Biochemist: The target is the Mis18 domain of Mis18-alpha from Otolemur garnettii: PLVFLCSGCRRPLGDSLSWVTNQEDTNCILLRSVSCNVSVDKEQKLSKREKENGCILETLYCAGCSLNLGYVYRCTPRDLDSKRDLFCLSVEAIESYIL

The starting nanobody is: QVQLVESGGGLVQPGGSLRLSCAASGRGFKYYSINWVRQPPGKGLEWVSGIGRRGGITVYADSVEGRFTIIRDNDKKMVYLQMTSLKTEDTAVYYCAKDLIGLFGLSSLSISEGQGTQVTVSS

Computed backbone of the complex, before any changes:
């Protein structure tokens, strides 16, 4: 299994056991759950991606260093329900480590 | 959309060495971990080795650990598989495959549509 560390401070953010899929067009991974080192900004934003019209997102930050990590899907249209409550972590914000 | 092309295969005697190359074109190579997979004659795909997007993490199948080394050069958009102490069971077509997060051997790998590169180990 892989552990995903914050690239800014190396705190563990999650692991491959929670992995759902890759989202290659945004260079991110989708996880079912994350560690307590991932903070969620309450300010909700509409997704600007054409494929995600109607999705509402909340921004993710590293609790230790405030690095922007990506976003979580909070509200999704019916055809995107599979993404609801999934955490989208940017590949640039993480480093993978093998246990 | 990164595209991967394999090369460097050939015929080699047991105990020999060979270096395979995986050349990338297009955008986004730096975001992907890269894996080598192989298909022995008459068998399915077998994962061989993987390397993280920055090159700091390498992983090997038990059958090749200690004999194969995976290397990446992001400036040249290249991944290499240095094979040593080759055995007849290493005979296969070798492919490189991209994976966004480096779930080495765990995820649905995006296998290159290329032809792969044949490695034949025979006395």
């Amino acid at each position: 299994p892989l552990v995903f560390l914050c690239s800014g401070c190396r705190r563990p953010l999650g692991d491959s056991l929670s992995w759902v899929t890759n989202q290659e067009d945004t260079n991110c991974i989708l996880l079912r759950s994350v560690s307590c080192n991932v903070s969620v900004d309450k300010e909700q934003k509409l997704s600007k991606r054409e494929k995600e019209n109607g999705c509402i997102l909340e921004t993710l930050y590293c609790a230790g260093c405030s690095l922007n990590l990506g976003y979580v899907y909070r509200c999704t249209p019916r055809d995107l329900d599979s993404k609801r409550d999934l955490f989208c972590l940017s590949v640039e914000a993480i480093e993978s480590y093998i246990l | 959309q990164v595209q991967l092309v394999e090369s460097g295969g050939g015929l080699v005697q047991p105990g020999g060495s060979l270096r395979l190359s995986c050349a990338a074109s297009g955008r986004g190579f730096k975001y992907y971990s890269i894996n080598w997979v192989r298909q022995p004659p008459g068998k399915g795909l077998e994962w061989v080795s993987g390397i993280g997007r920055r090159g700091g993490i390498t992983v090997y199948a038990d059958s090749v650990e200690g004999r194969f080394t995976i290397i990446r050069d992001n400036d040249k958009k290249m991944v290499y598989l240095q094979m040593t102490s080759l055995k007849t069971e290493d005979t296969a077509v070798y492919y490189c495959a991209k994976d966004l997060i480096g779930l080495f051997g765990l995820s649905s790998l995006s296998i290159s549509e290329g032809q792969g590169t044949q490695v034949t180990v025979s006395s």

All structures and outcomes here are computed predictions, not experimental measurements.

What does the binder replacement R53I do, numbering sequentially along each chain?

Structural biologist: The calculation disfavors it. Binder Arg53, in the CDR2 loop, rests against target Val91 and hydrogen-bonds to its backbone. Isoleucine's side chain cannot make that bond, a plausible cost, although this candidate has no reliable pose.

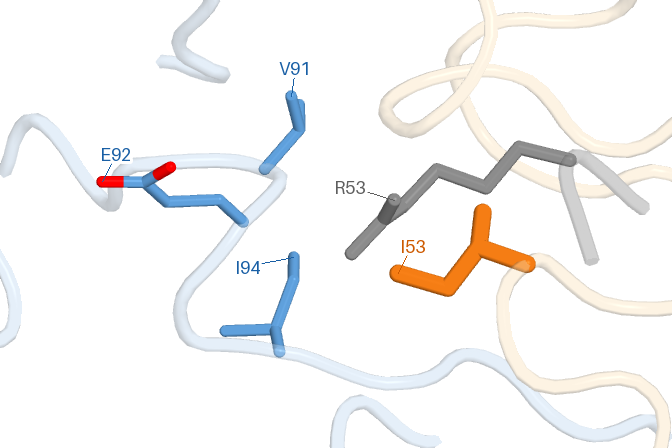
R53I near target Val91, Glu92 and Ile94, with the old side chain gray, the new one orange and target residues blue. Dashes in these pictures mark polar contacts in a single prediction; the text follows the consensus of the predictions, so the two can differ.

Biochemist: What about L103N, in CDR3?

Structural biologist: It is also disfavored. Binder Leu103 lies against target Leu2 and Trp19. Asparagine's placement is uncertain, but a polar amide probably suits those hydrophobic neighbors less well.

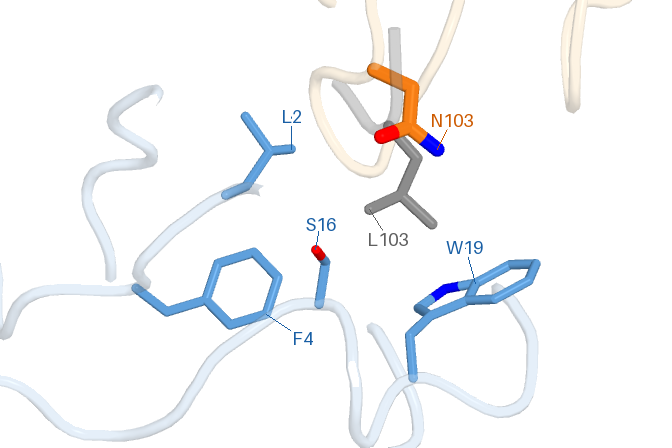
L103N beside target Leu2, Phe4, Ser16 and Trp19.

Biochemist: How does R53Y+I57V+L100Y+I101L fare?

Structural biologist: The calculation disfavors the combination. In the starting binder, Ile57 meets target Tyr97, Leu100 nestles among target Asn22, Glu24, Asn27, Cys28 and Val91, and Ile101 touches target Phe4, Trp19 and Ile29. Tyrosine may crowd the Leu100 site, but the new arrangement is unresolved and no replacement is isolated.

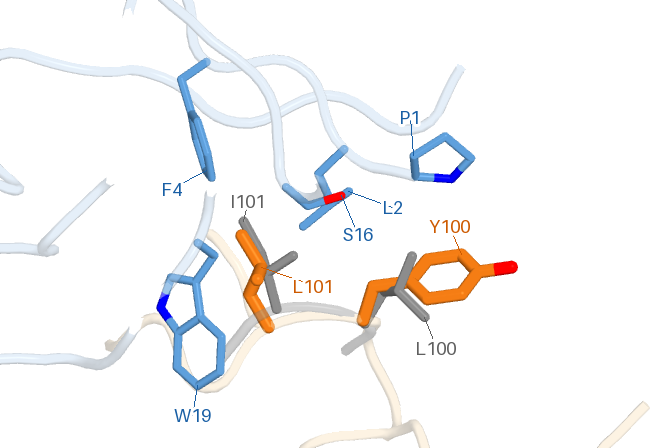
I101L and L100Y near target Leu2, Phe4 and Trp19, with the old binder laid onto the new pose.

Biochemist: And V59P+I101L+G102W+L103I?

Structural biologist: This candidate is probably disfavored. Binder Val59 contacts target Ile98, while binder Gly102 grazes target Leu2. Proline might distort the strand after CDR2, and the other replacements reshape CDR3's hydrophobic stretch, but no dependable pose supports either explanation.

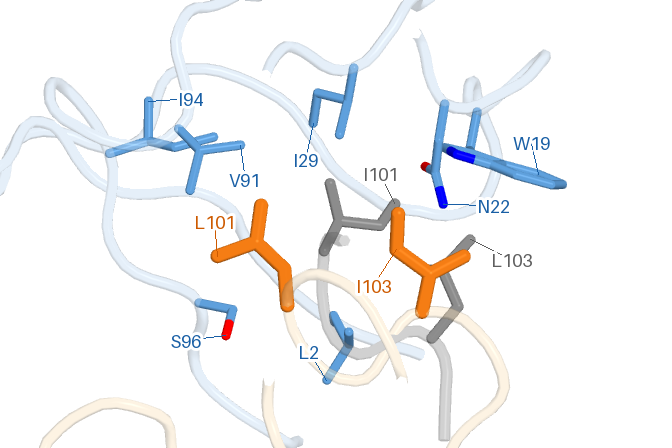
I101L and L103I with target Leu2, Trp19 and Ile29.

Biochemist: What happens with K30R+R53H+L100Q+L103M?

Structural biologist: It comes out disfavored. Binder Lys30, in CDR1, only brushes target Glu92, whereas binder Leu100 is well surrounded. Polar glutamine might fill that leucine's site poorly, though the new contacts are unclear and any of these replacements could contribute.

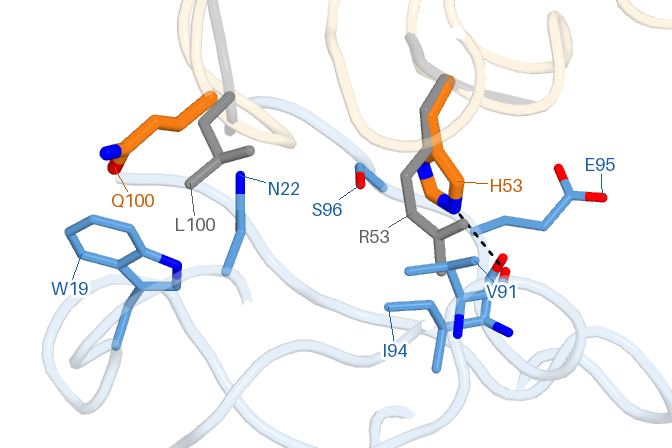
L100Q and R53H near target Trp19, Asn22 and Val91, with the old binder laid onto the new pose.

Biochemist: How about R53H+G102L+L106P+S107E?

Structural biologist: The calculation has no real preference, so the start remains the running best. Beforehand, binder Leu106 skims target Ser16 and binder Ser107 leans on target Trp19. The set seems tolerated, but its pose is too uncertain to show why.

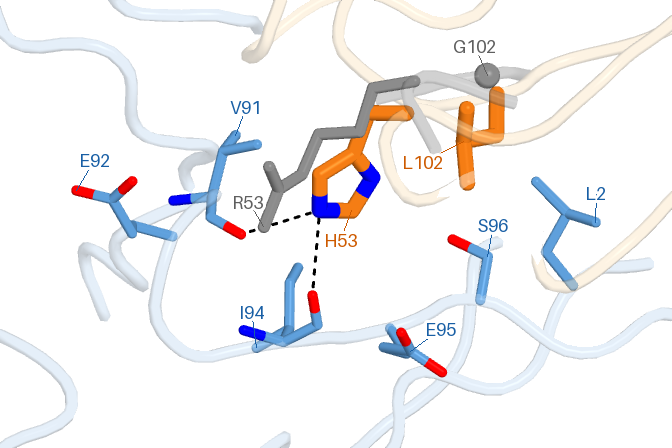
R53H and G102L with target Leu2, Val91 and Ile94.

Biochemist: What does R53H+I57Y give?

Structural biologist: Essentially a tie. Histidine can donate a hydrogen bond, as binder Arg53 does to target Val91, and tyrosine could replace isoleucine's packing against target Tyr97. Both ideas are inferences, since neither side chain is reliably placed.

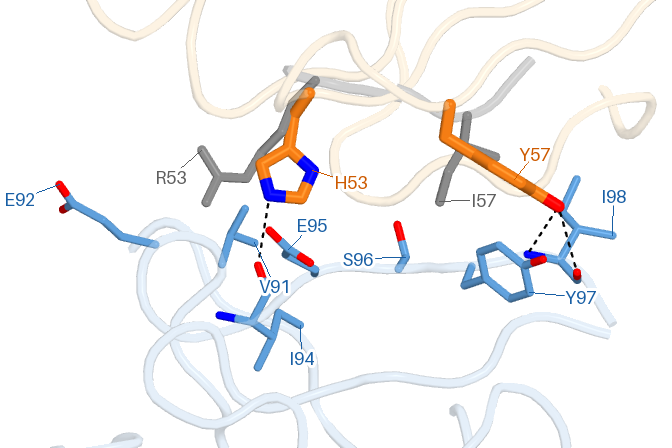
R53H and I57Y near target Val91, Tyr97 and Ile98.

Biochemist: And R53H+I57L?

Structural biologist: Again the result is level, and nothing carries forward. Leucine preserves the hydrophobic character of binder Ile57, which sits against target Tyr97, but its own contacts cannot be assigned here.

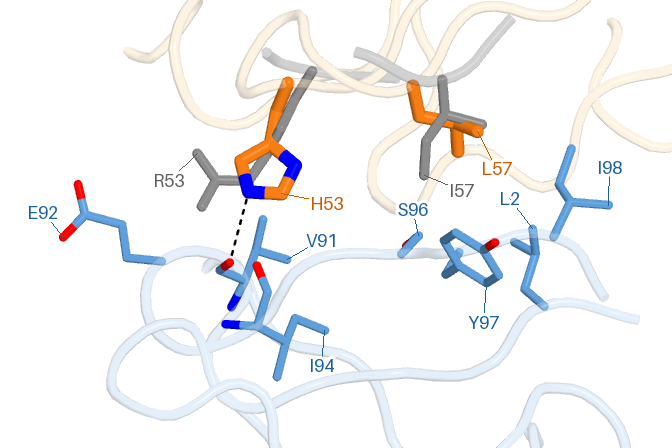
R53H and I57L near target Val91, Ser96, Tyr97 and Ile98.

Biochemist: What comes of K30Y+Y31H+I57M+S107M?

Structural biologist: That set is disfavored. Binder Tyr31 lies against target Asn27 and Glu92 and hydrogen-bonds to the latter. The shorter histidine may not reach, although an uncertain pose and the accompanying replacements leave the cause open.

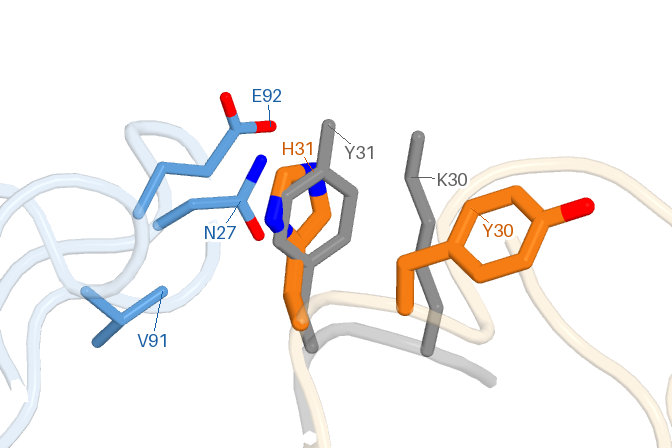
Y31H and K30Y beside target Asn27, Val91 and Glu92.

Biochemist: How does I57L+G102L fare?

Structural biologist: The calculation favors it, and it becomes the running best. Binder residue 57 shifts from target Tyr97 to Ser96 and Ile98, so leucine's branching may suit that strand better. Binder Leu102, like the glycine before it, only grazes target Leu2. The gain comes despite binder Leu100 losing target Cys28 and binder Leu103 loosening from target Leu2.

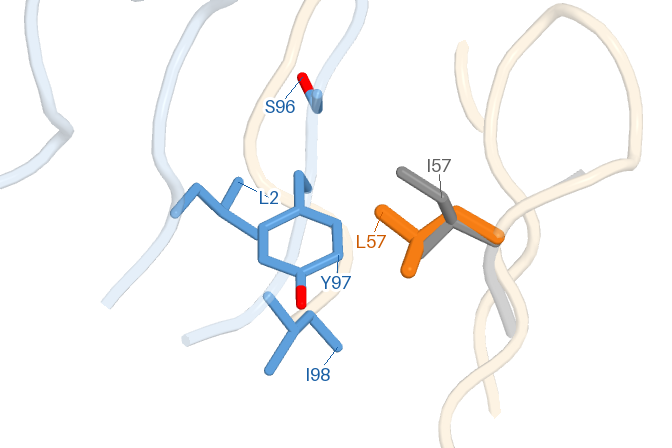
I57L with target Leu2, Ser96, Tyr97 and Ile98.

Biochemist: What about the reversal L57I, keeping binder Leu102?

Structural biologist: It is disfavored, so leucine at 57 matters in this background and stays. Isoleucine keeps target Ser96 and Ile98 and regains Tyr97. Binder Tyr32 also gains packing against target Glu24, and binder Arg54 a hydrogen bond to the backbone of target Ile94. These added contacts do not explain the outcome.

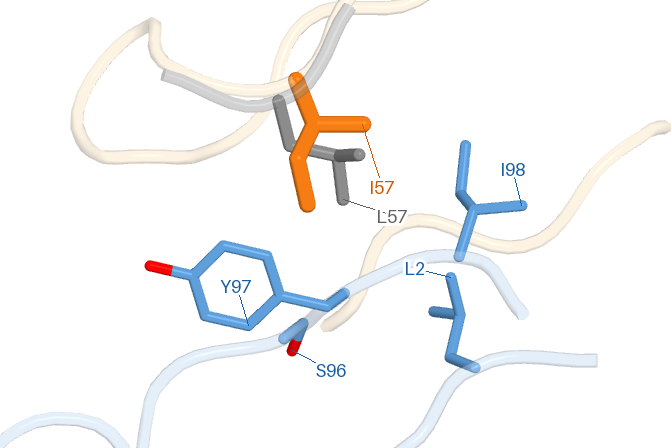
L57I with target Leu2, Ser96, Tyr97 and Ile98.

Biochemist: And G52N+G56R+S107E+S108T?

Structural biologist: It is about even with the running best and is not kept. Where the glycines had no steady partners, binder Asn52 brushes target Ser96 and binder Arg56 forms a salt bridge with target Glu95. Binder residue 108 trades a glancing touch on target Asn22 for packing against Trp19, while 107 stays unengaged. An exposed salt bridge may barely repay the cost of shedding water.

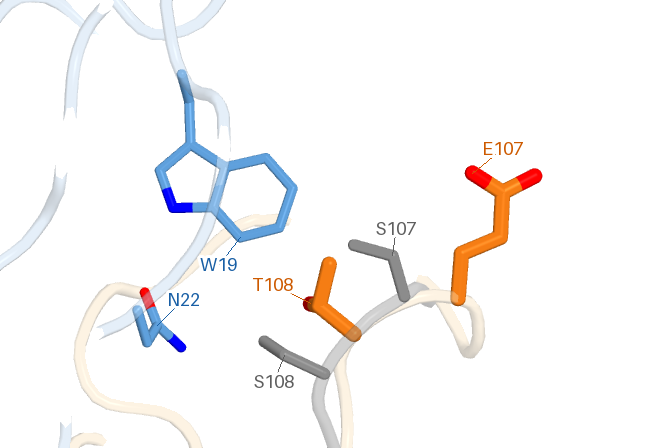
S108T and S107E near target Trp19 and Asn22.

Biochemist: What does Y31K+R53N+L100N+L103V do?

Structural biologist: The calculation strongly disfavors it. In the running best, binder Tyr31 hydrogen-bonds to target Glu92, binder Arg53 bonds to the backbone of target Val91 and Glu92, and binder Leu100 sits among target Asn22, Glu24, Asn27 and Val91. Binder Leu103 is marginal. Changing three central residues together plausibly dismantles the interface, though no trustworthy pose emerges.

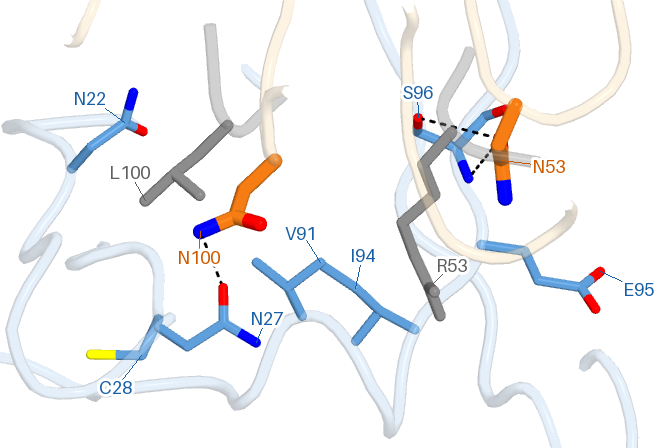
L100N and R53N near target Asn22, Asn27, Val91 and Ile94.

Biochemist: How about S108K?

Structural biologist: It is slightly favored and becomes the running best. Binder Ser108 only skims target Asn22, and lysine finds no lasting partner. Binder Tyr32 gains packing against target Glu24, but that also occurs in a disfavored candidate, so the contacts offer no clear explanation.

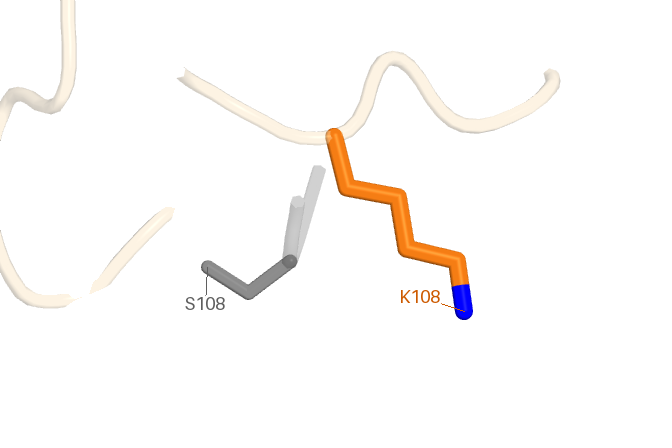
S108K with the old binder laid onto the new pose and no target residue close enough to draw.

Biochemist: What happens with G52S+R53H+G56R+K108S?

Structural biologist: This candidate is favored and takes over as the running best. Binder His53 keeps arginine's packing and backbone hydrogen bond at target Val91, but gives up Glu92 for a bond to the backbone of Ile94. Binder Arg54 also bonds to that backbone, and binder Arg56 lies against target Glu95, where glycine had no partner. Binder positions 52 and 108 make no steady contact before or after, and binder Tyr31 loses target Val91. A better fit along target Ile94 and Glu95 may explain the gain, but no single replacement can be credited.

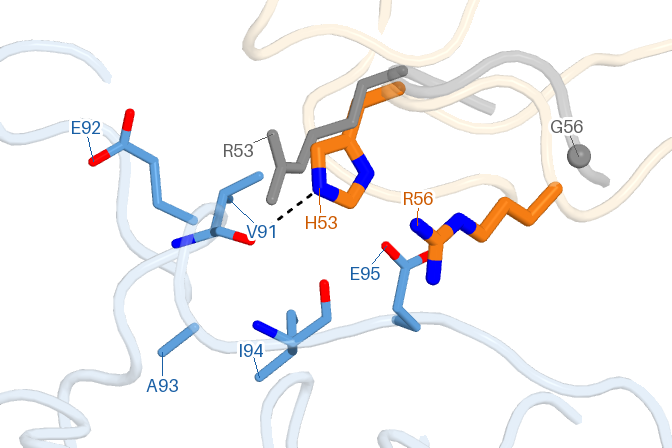
R53H and G56R beside target Val91, Glu92, Ile94 and Glu95.

Biochemist: Which design is best overall?

Structural biologist: That one, carrying G52S+R53H+G56R+I57L+G102L. The calculation strongly favors it over the start, with moderate confidence in its interface. Its sequence is: QVQLVESGGGLVQPGGSLRLSCAASGRGFKYYSINWVRQPPGKGLEWVSGISHRGRLTVYADSVEGRFTIIRDNDKKMVYLQMTSLKTEDTAVYYCAKDLILLFGLSSLSISEGQGTQVTVSS

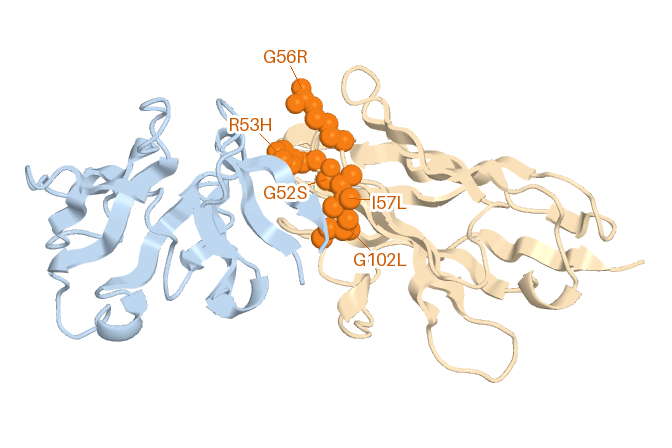
The whole final complex, with the target pale blue, the binder pale orange and side chains that differ from the start as orange spheres.

Biochemist: What does this target want from a binder?

Structural biologist: The predictions favor hydrogen-bond donors facing the target backbone from Val91 to Ile94, supplied by binder His53 and Arg54, with binder Arg54 and Arg56 beside the acidic target Glu95. Further along that strand, they prefer leucine to isoleucine at binder position 57, which joins binder Val59 against target Ile98.

The favored designs also keep aliphatic binder Leu100 against target Val91 and its neighbors, and binder Ile101 on target Phe4, Trp19 and Ile29. Around these, binder Lys30 forms a salt bridge with target Glu92, aromatic binder Tyr31 covers target Asn27 and Glu92, and binder Tyr32 and Asp99 hydrogen-bond to target Glu24 and Asn22, respectively.

The predictions argue against isoleucine at binder position 53 and asparagine at 103, at least in the starting design. Every candidate altering 31, 100 or 101 also appears disfavored, though always alongside other replacements. Extra contacts alone do not reliably make a design more favored.